# Fitting a minibinder to ribosomal protein L29

The site on 50S ribosomal protein L29 from Parvularculaceae mixes exposed aromatic and aliphatic side chains with arginines, mostly on helices. A binder has to cover greasy surface while accommodating the charges beside it.

Target sequence, possibly a single domain: MTDRANAETVREKIAELSDLRLQALAFRVWRAARSKQKKQRSRAMRLAPLFRAELKSRRLVESPAAE

Starting minibinder, 94 residues: DDLLALADSPEMRRAAREVVRRVRAQGGRLTEEVAAEIIRDIVRGADAEELMALLAQLRRAVRRGEISEREFELIHRQAFRRAWRHMEPVFAPD

Structure prediction before any mutation:
Amino acid sequence: MTDRANAETVREKIAELSDLRLQALAFRVWRAARSKQKKQRSRAMRLAPLFRAELKSRRLVESPAAE
Amino acid sequence: DDLLALADSPEMRRAAREVVRRVRAQGGRLTEEVAAEIIRDIVRGADAEELMALLAQLRRAVRRGEISEREFELIHRQAFRRAWRHMEPVFAPD
Repeated sequence: MTDRANAETVREKIAELSDLRLQALAFRVWRAARSKQKKQRSRAMRLAPLFRAELKSRRLVESPAAE
Repeated sequence: DDLLALADSPEMRRAAREVVRRVRAQGGRLTEEVAAEIIRDIVRGADAEELMALLAQLRRAVRRGEISEREFELIHRQAFRRAWRHMEPVFAPD
């Protein structure tokens, strides 16, 4: 699978998450982005924009620029 | 997995017990507004790691039947909104 196809599949899976699971996984993405393991950081940084987009679309986070 | 180690914070264990007490005082009628007040009052100044530890403790309270899944979801939402200030740089827009 290409990276584009994988991103689309991941986006679909994120969209299926409940609000609670989305938030819980967002905590884990944040923690992984701070990991000492480069592989975990890289994976987290690829996931971060997908999680941000979904959190914003559900209004689970407030954009500082919008407020 | 490492969330259990975070949940061992004595300060967050005390905070979690107080959250449970205040949620239970609502008699099953917890609102989003009251949940926000509880989080604001109890976790003033907590960073994202401390909020994760609090939520791990509250998940234990759900498993023990001390608060409902619905009550946990309301509290979790407010704690997450508060934690976002500390987490946002990882998720920041360009």

All structures here are computed, as is every verdict on whether binding rises, falls or holds. Mutations are always in the binder, and each trial is compared with the parent sequence, the best design up to that point.

## Trial 1: p.Glu49Gln/p.Met52Leu

On binder helix 3, Glu49 rests against target Trp30 and forms a salt bridge with Arg34, while Met52 covers target Phe27 and Trp30. The calculation finds little difference, so the parent stays. Gln49 keeps Trp30 but loses the bridge, Leu52 meets Phe27 and Arg31, and binder Arg81 loses its bridge to target Glu62. Either these bridges matter little or the changes offset each other.

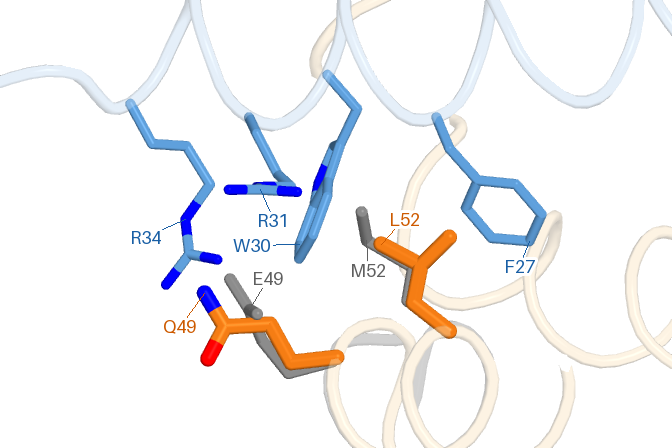
The p.Glu49Gln/p.Met52Leu mutations near target Phe27, Trp30, Arg31 and Arg34, with old side chains gray, new ones orange and target residues blue. Dashes in these pictures mark polar contacts in a single prediction; the discussion ignores those that don't recur across predictions.

## Trial 2: p.Glu49Val/p.Phe80Leu/p.Val90Leu

Besides Glu49, this alters binder helix 4, where Phe80 contacts target Gln23, Ala26, Phe27, Leu55 and Val61, and Val90 contacts Trp30 and Ala33. The set is strongly disfavored by the calculation, and no reliable binding mode emerges. Leucine may underfill the space of Phe80, though the other mutations could contribute.

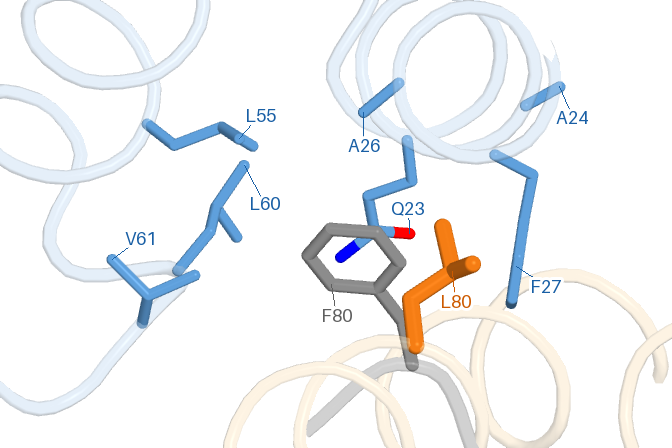
The p.Phe80Leu mutation, laid onto the parent's pose, among target Gln23, Ala26, Phe27, Leu55 and Val61.

## Trial 3: p.Phe91Trp/p.Pro93Tyr

Binder Phe91, on helix 4, nestles among target Ala26, Val29, Trp30, Ala48, Phe51 and Arg52; Pro93, in the tail, also meets Arg52. The pair is predicted to destabilize the complex. Trp91 loses Ala26, which binder Met87 picks up, and Tyr93 trades Arg52 for a graze of target Met45. The larger indole may seat poorly, or the proline may be missed.

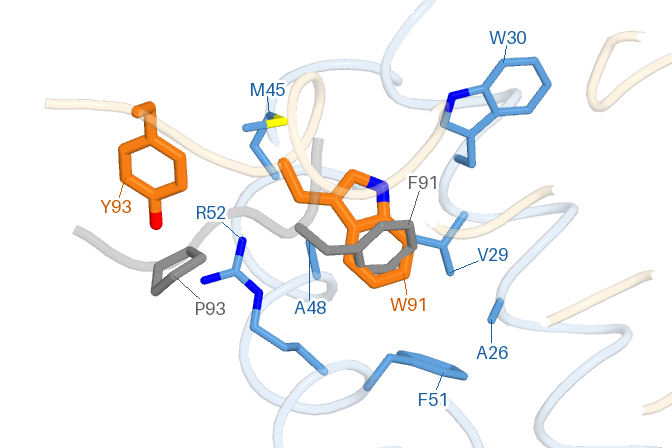
The p.Phe91Trp/p.Pro93Tyr mutations near target Val29, Trp30, Met45, Phe51 and Arg52.

## Trial 4: p.His76Asp/p.Met87Pro

On binder helix 4, His76 touches target Leu20 and Phe27 and hydrogen-bonds to Gln23, while Met87 lies across Phe27 and Trp30. The calculation strongly disfavors this variant and cannot place it reliably. Proline probably distorts the helix, and aspartate would bring charge against nonpolar surface.

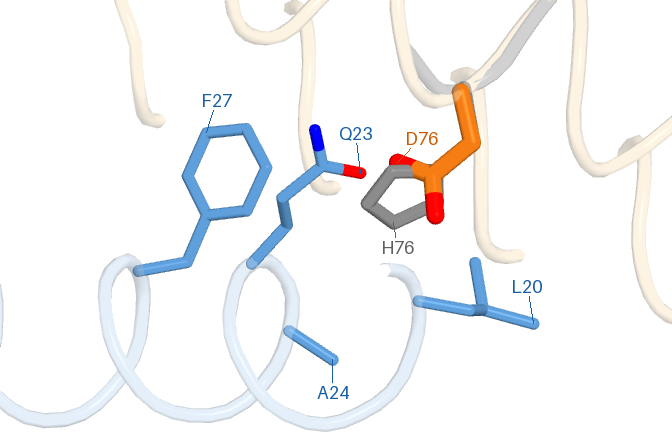
The p.His76Asp mutation, laid onto the parent's pose, near target Leu20, Gln23 and Phe27.

## Trial 5: p.Asp2Tyr/p.Trp84Leu/p.Glu88Leu

Binder Asp2, in the N-terminal loop, grazes target Arg31. On helix 4, Trp84 covers target Leu55 and Val61, and Glu88 pairs with Arg52 and touches Pro64. A large destabilization is predicted, with the docking left uncertain. Losing both a broad ring and a charge partner is a plausible cause.

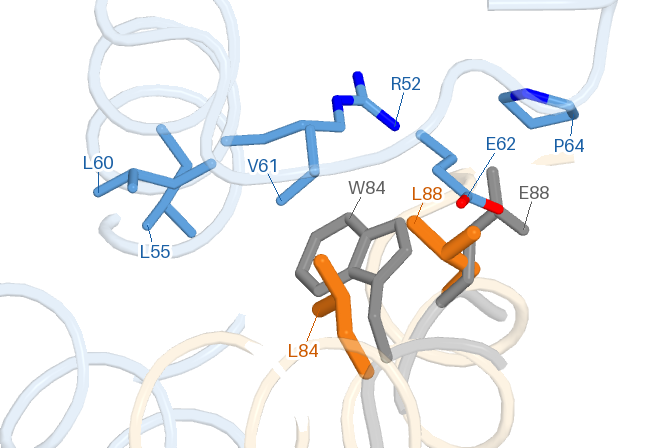
The p.Trp84Leu/p.Glu88Leu mutations near target Arg52, Leu55, Val61 and Pro64.

## Trial 6: p.Glu49Gln/p.Phe91His

Binder Glu49, partner of target Arg34, changes along with Phe91, which occupies the pocket by target Val29 and Phe51. The pair is heavily disfavored by the calculation, with no dependable structure. Since Gln49 is tolerated in trial 1, suspicion falls on histidine, likely too polar for this pocket.

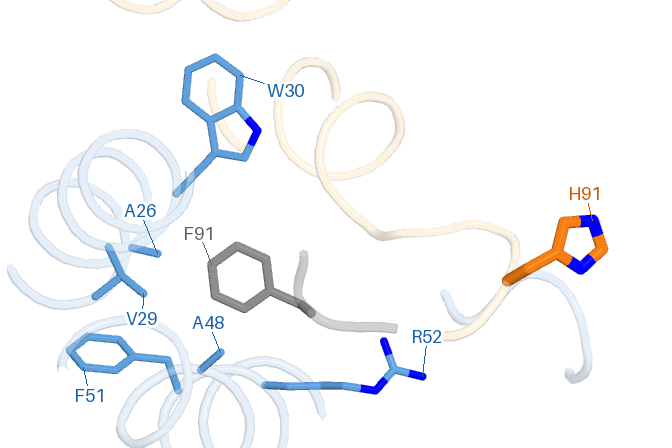
The p.Phe91His mutation, laid onto the parent's pose, among target Ala26, Val29, Trp30 and Phe51.

## Trial 7: p.Arg77Ala/p.Met87Asp

Binder Arg77, on helix 4, only brushes target Asp19, Gln23 and Leu60, whereas Met87 lies on Phe27 and Trp30. These mutations are predicted to destabilize the complex severely, and its geometry becomes uncertain. Burying a carboxylate against aromatic rings is the likelier cost.

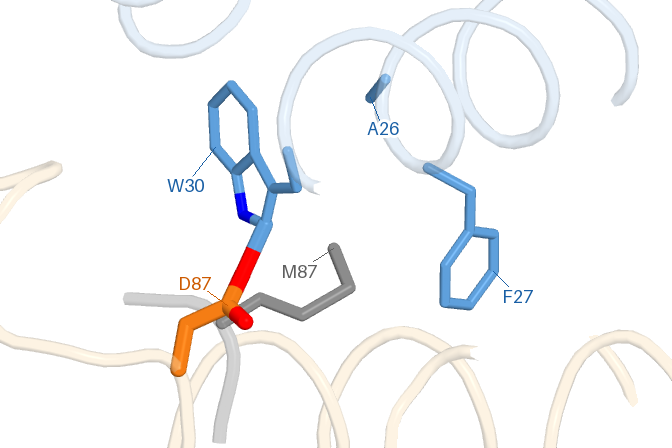
The p.Met87Asp mutation near target Ala26, Phe27 and Trp30.

## Trial 8: p.Glu49Asp/p.Trp84Tyr/p.Met87Ile

Binder Glu49 contacts target Trp30 and Arg34, Trp84 contacts Leu55 and Val61, and Met87 contacts Phe27 and Trp30. Although each replacement is conservative, the calculation strongly disfavors the set and finds no convincing arrangement. Reach and shape may matter as much as chemical class.

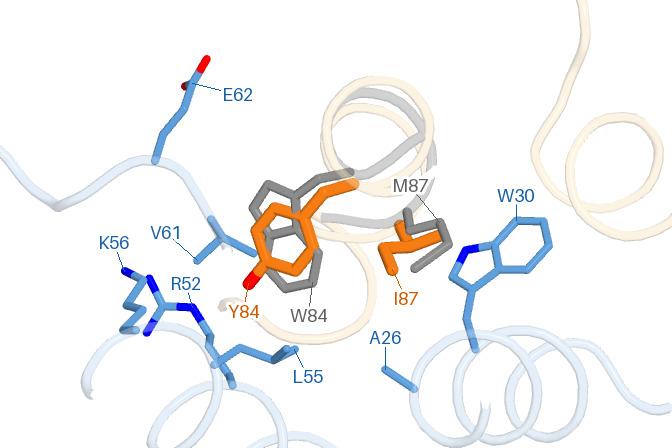
The p.Trp84Tyr/p.Met87Ile mutations near target Trp30, Arg52, Leu55 and Val61.

## Trial 9: p.Ala48Phe

Binder Ala48, on helix 3, sits against target Trp30. This mutation alone is predicted to destabilize the complex greatly, leaving no trustworthy fit. There is probably no room for a ring where the methyl group meets the indole.

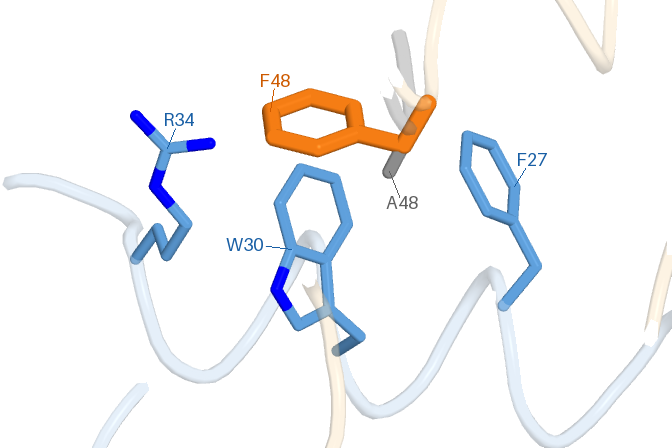
The p.Ala48Phe mutation near target Phe27, Trp30 and Arg34.

## Trial 10: p.Phe72Arg/p.His76Tyr/p.Phe91Lys

On binder helix 4, Phe72 skims target Leu20, His76 hydrogen-bonds to Gln23, and Phe91 fills the pocket by Phe51. The combination is strongly disfavored by the calculation and fails to dock convincingly. Lysine in a greasy pocket beside target Arg52 could suffice, so little is learned about the other positions.

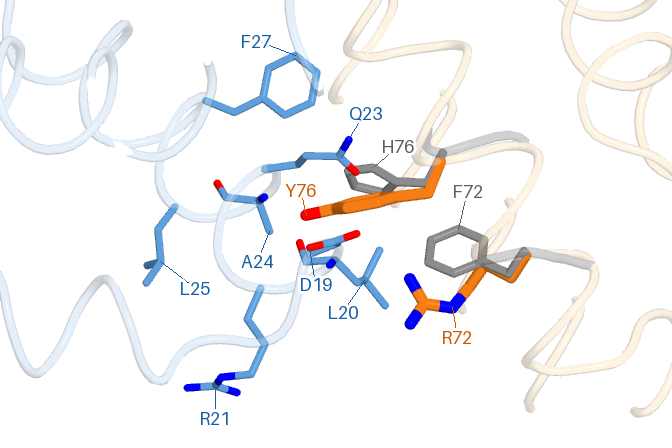
The p.His76Tyr/p.Phe72Arg mutations, laid onto the parent's pose, near target Leu20, Gln23 and Phe27.

## Trial 11: p.Arg77Tyr/p.Phe80Tyr/p.Phe91His

Binder Arg77 lightly contacts target Asp19, Gln23 and Leu60, while Phe80 and Phe91 reach the patches around Phe27 and Phe51, respectively. The prediction is a far less stable complex with no settled orientation. His91 recurs from trial 6, so the cost of a hydroxyl at position 80 remains unclear.

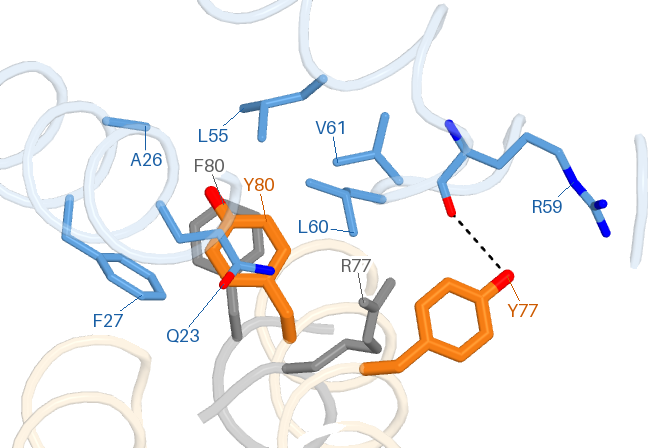
The p.Phe80Tyr/p.Arg77Tyr mutations near target Gln23, Phe27, Leu55 and Leu60.

## Trial 12: p.Leu6Met/p.Glu73Tyr/p.Arg77Lys

Binder Leu6, in the N-terminal loop, grazes target Arg31; on helix 4, Glu73 touches Leu20 and Arg77 brushes Asp19, Gln23 and Leu60. Predicted stability is about unchanged, and the parent is kept. Met6 settles against Arg31, Tyr73 keeps Leu20 and hydrogen-bonds to Asp19, and Lys77 contacts Leu60. Binder Arg81 exchanges its bridge to target Glu62 for a hydrogen bond to the Arg59 backbone. These rim positions seem permissive.

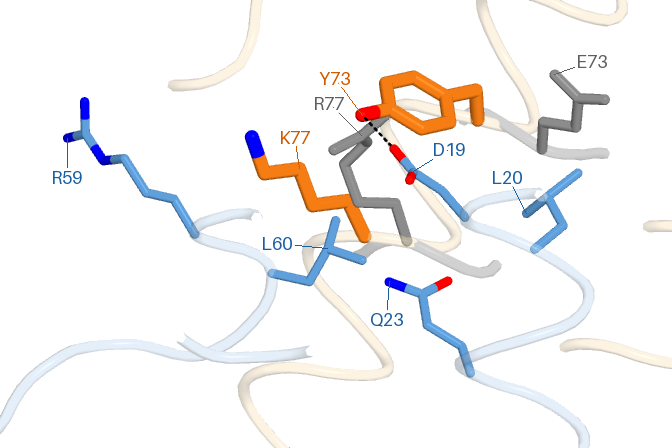
The p.Glu73Tyr/p.Arg77Lys mutations near target Asp19, Leu20, Gln23 and Leu60.

## Trial 13: p.Ala7Pro/p.Met52Leu

Binder Ala7, in the N-terminal loop, has no lasting target contact, and Met52 covers target Phe27 and Trp30. The pair is favored by the calculation and becomes the parent sequence. Leu52 again meets Phe27 and Arg31, while Pro7 stays off the target. Proline may stiffen the loop, or Gln49 may have masked a benefit of leucine in trial 1.

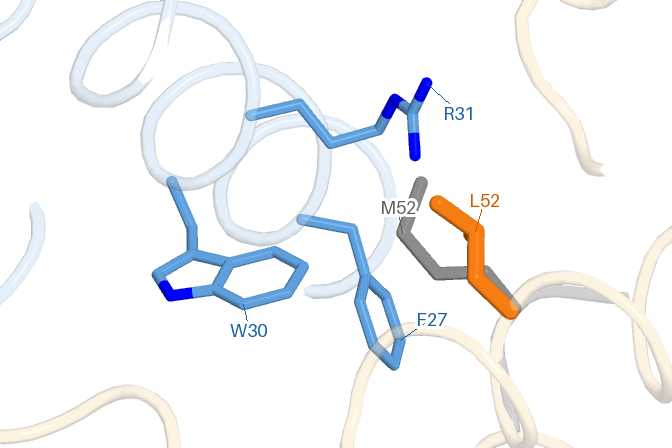
The p.Met52Leu mutation near target Phe27, Trp30 and Arg31.

## Trial 14: p.Arg77Thr

In the new parent, binder Arg77 forms a salt bridge with target Asp19 and touches Leu60. Threonine is predicted to stabilize the complex and is carried forward. It hydrogen-bonds to target Gln23, and binder Arg81 gains a hydrogen bond to the Leu60 backbone. A short polar side chain may let the neighboring target loop settle closer, outweighing the lost bridge.

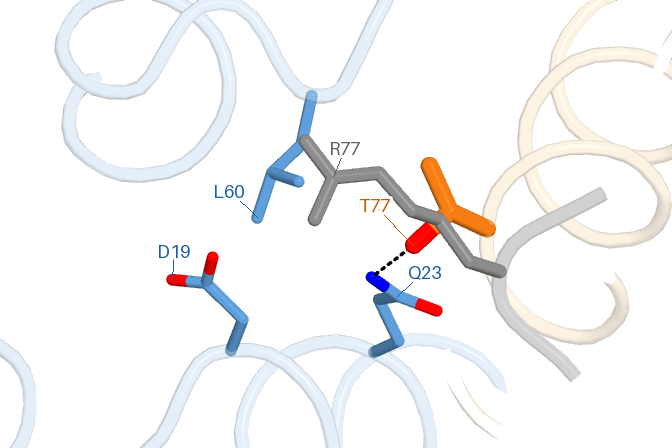
The p.Arg77Thr mutation near target Asp19, Gln23 and Leu60.

## Trial 15: p.Leu6Ala/p.Leu51Ile/p.Gln57Asn

Binder Leu6 grazes target Arg31, while Leu51 and Gln57, on helix 3, make no consistent target contact. The calculation favors the set, and all three join the parent. Ala6 still grazes Arg31, Ile51 brushes Phe27, and Asn57 stays clear. Nearby, binder Leu3 now meets target Arg28, Leu4 meets Ala24, and the Ala5 backbone hydrogen-bonds to Arg31. A repositioned N-terminus may explain the gain, but no single mutation can be credited.

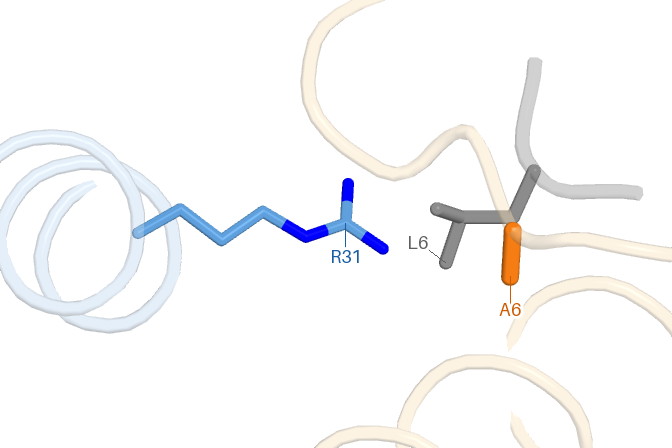
The p.Leu6Ala mutation beside target Arg31.

## Trial 16: p.Arg81Phe/p.Ala92Phe

Binder Arg81, on helix 4, hydrogen-bonds to the backbone of target Arg59 and Leu60, and Ala92, in the tail, skims Arg52. This pair is predicted to destabilize the complex sharply and is dropped. Phe81 contacts Leu60 and Val61, and Phe92 leans on Arg52, but binder Phe91 loses target Phe51. The added nonpolar contact apparently cannot repay the lost hydrogen bonds and disturbed pocket.

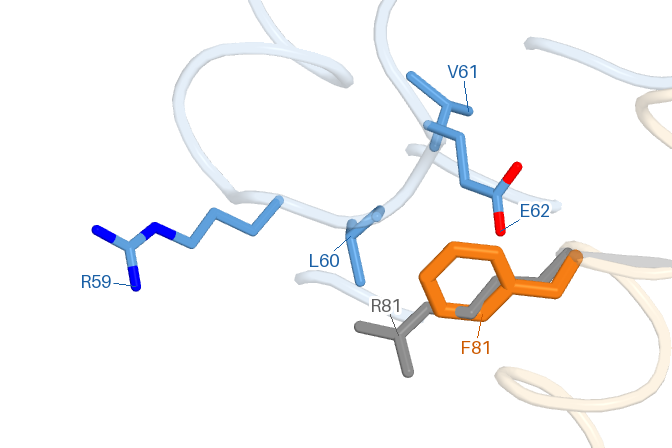
The p.Arg81Phe mutation near target Arg59, Leu60, Val61 and Glu62.

## Trial 17: p.Ala83Glu/p.Glu88Thr

On binder helix 4, Ala83 abuts target Phe27 and Glu88 pairs with Arg52. The variant is strongly disfavored by the calculation, and the parent stands. Glu83 scarcely reaches Phe27, Thr88 loses steady contact, and binder Glu49 loses its bridge to target Arg34, although Phe91 gains a backbone hydrogen bond to Arg52. Charge beside an aromatic ring and the lost ion pairs could both contribute.

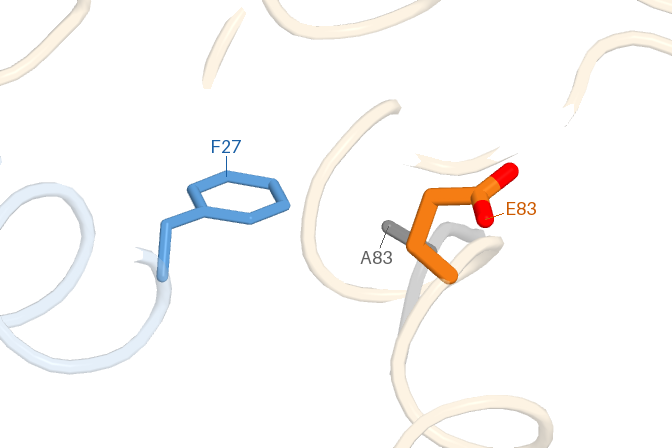
The p.Ala83Glu mutation beside target Phe27.

## What this target asks of a binder

The best design comes from trial 15 and carries p.Leu6Ala/p.Ala7Pro/p.Leu51Ile/p.Met52Leu/p.Gln57Asn/p.Arg77Thr. The calculation favors it over the start by a wide margin and models its interface with confidence.

Final sequence: DDLLAAPDSPEMRRAAREVVRRVRAQGGRLTEEVAAEIIRDIVRGADAEEILALLANLRRAVRRGEISEREFELIHTQAFRRAWRHMEPVFAPD

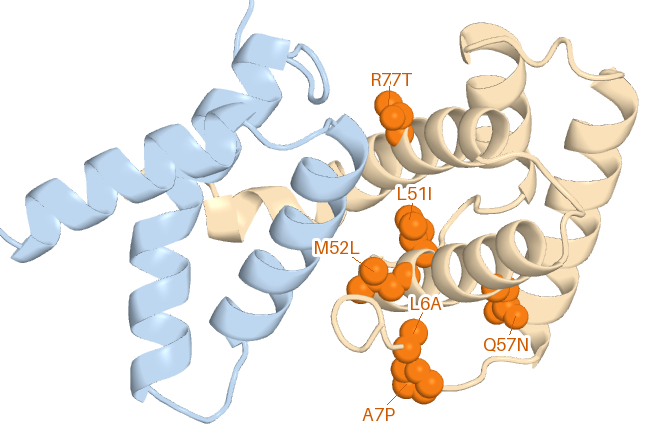
The final complex, with the target pale blue, the binder pale orange and side chains that differ from the start as orange spheres.

The predictions favor keeping the nonpolar core of binder helix 4: Phe80 between target Phe27 and Leu55, Trp84 over Leu55 and Val61, flexible Met87 across Phe27 and Trp30, and Phe91 in the pocket by Val29 and Phe51. Binder positions 48 and 83, facing target Trp30 and Phe27, appear best left small, while leucine suits position 52.

Around that core, the favored design has polar partners: binder His76 and Thr77 for target Gln23, Arg81 for the Arg59 and Leu60 backbone, Glu88 for Arg52, and Glu49 for Arg31 and Arg34. Its N-terminal loop adds contact with target Ala24, Arg28 and Arg31.

The calculations argue against bulk at binder position 48, charge or proline at 87, polar side chains at 91, and trading Arg81 for a ring. Only p.Ala48Phe and p.Arg77Thr are tested alone, so the other preferences are inferences from combined mutations.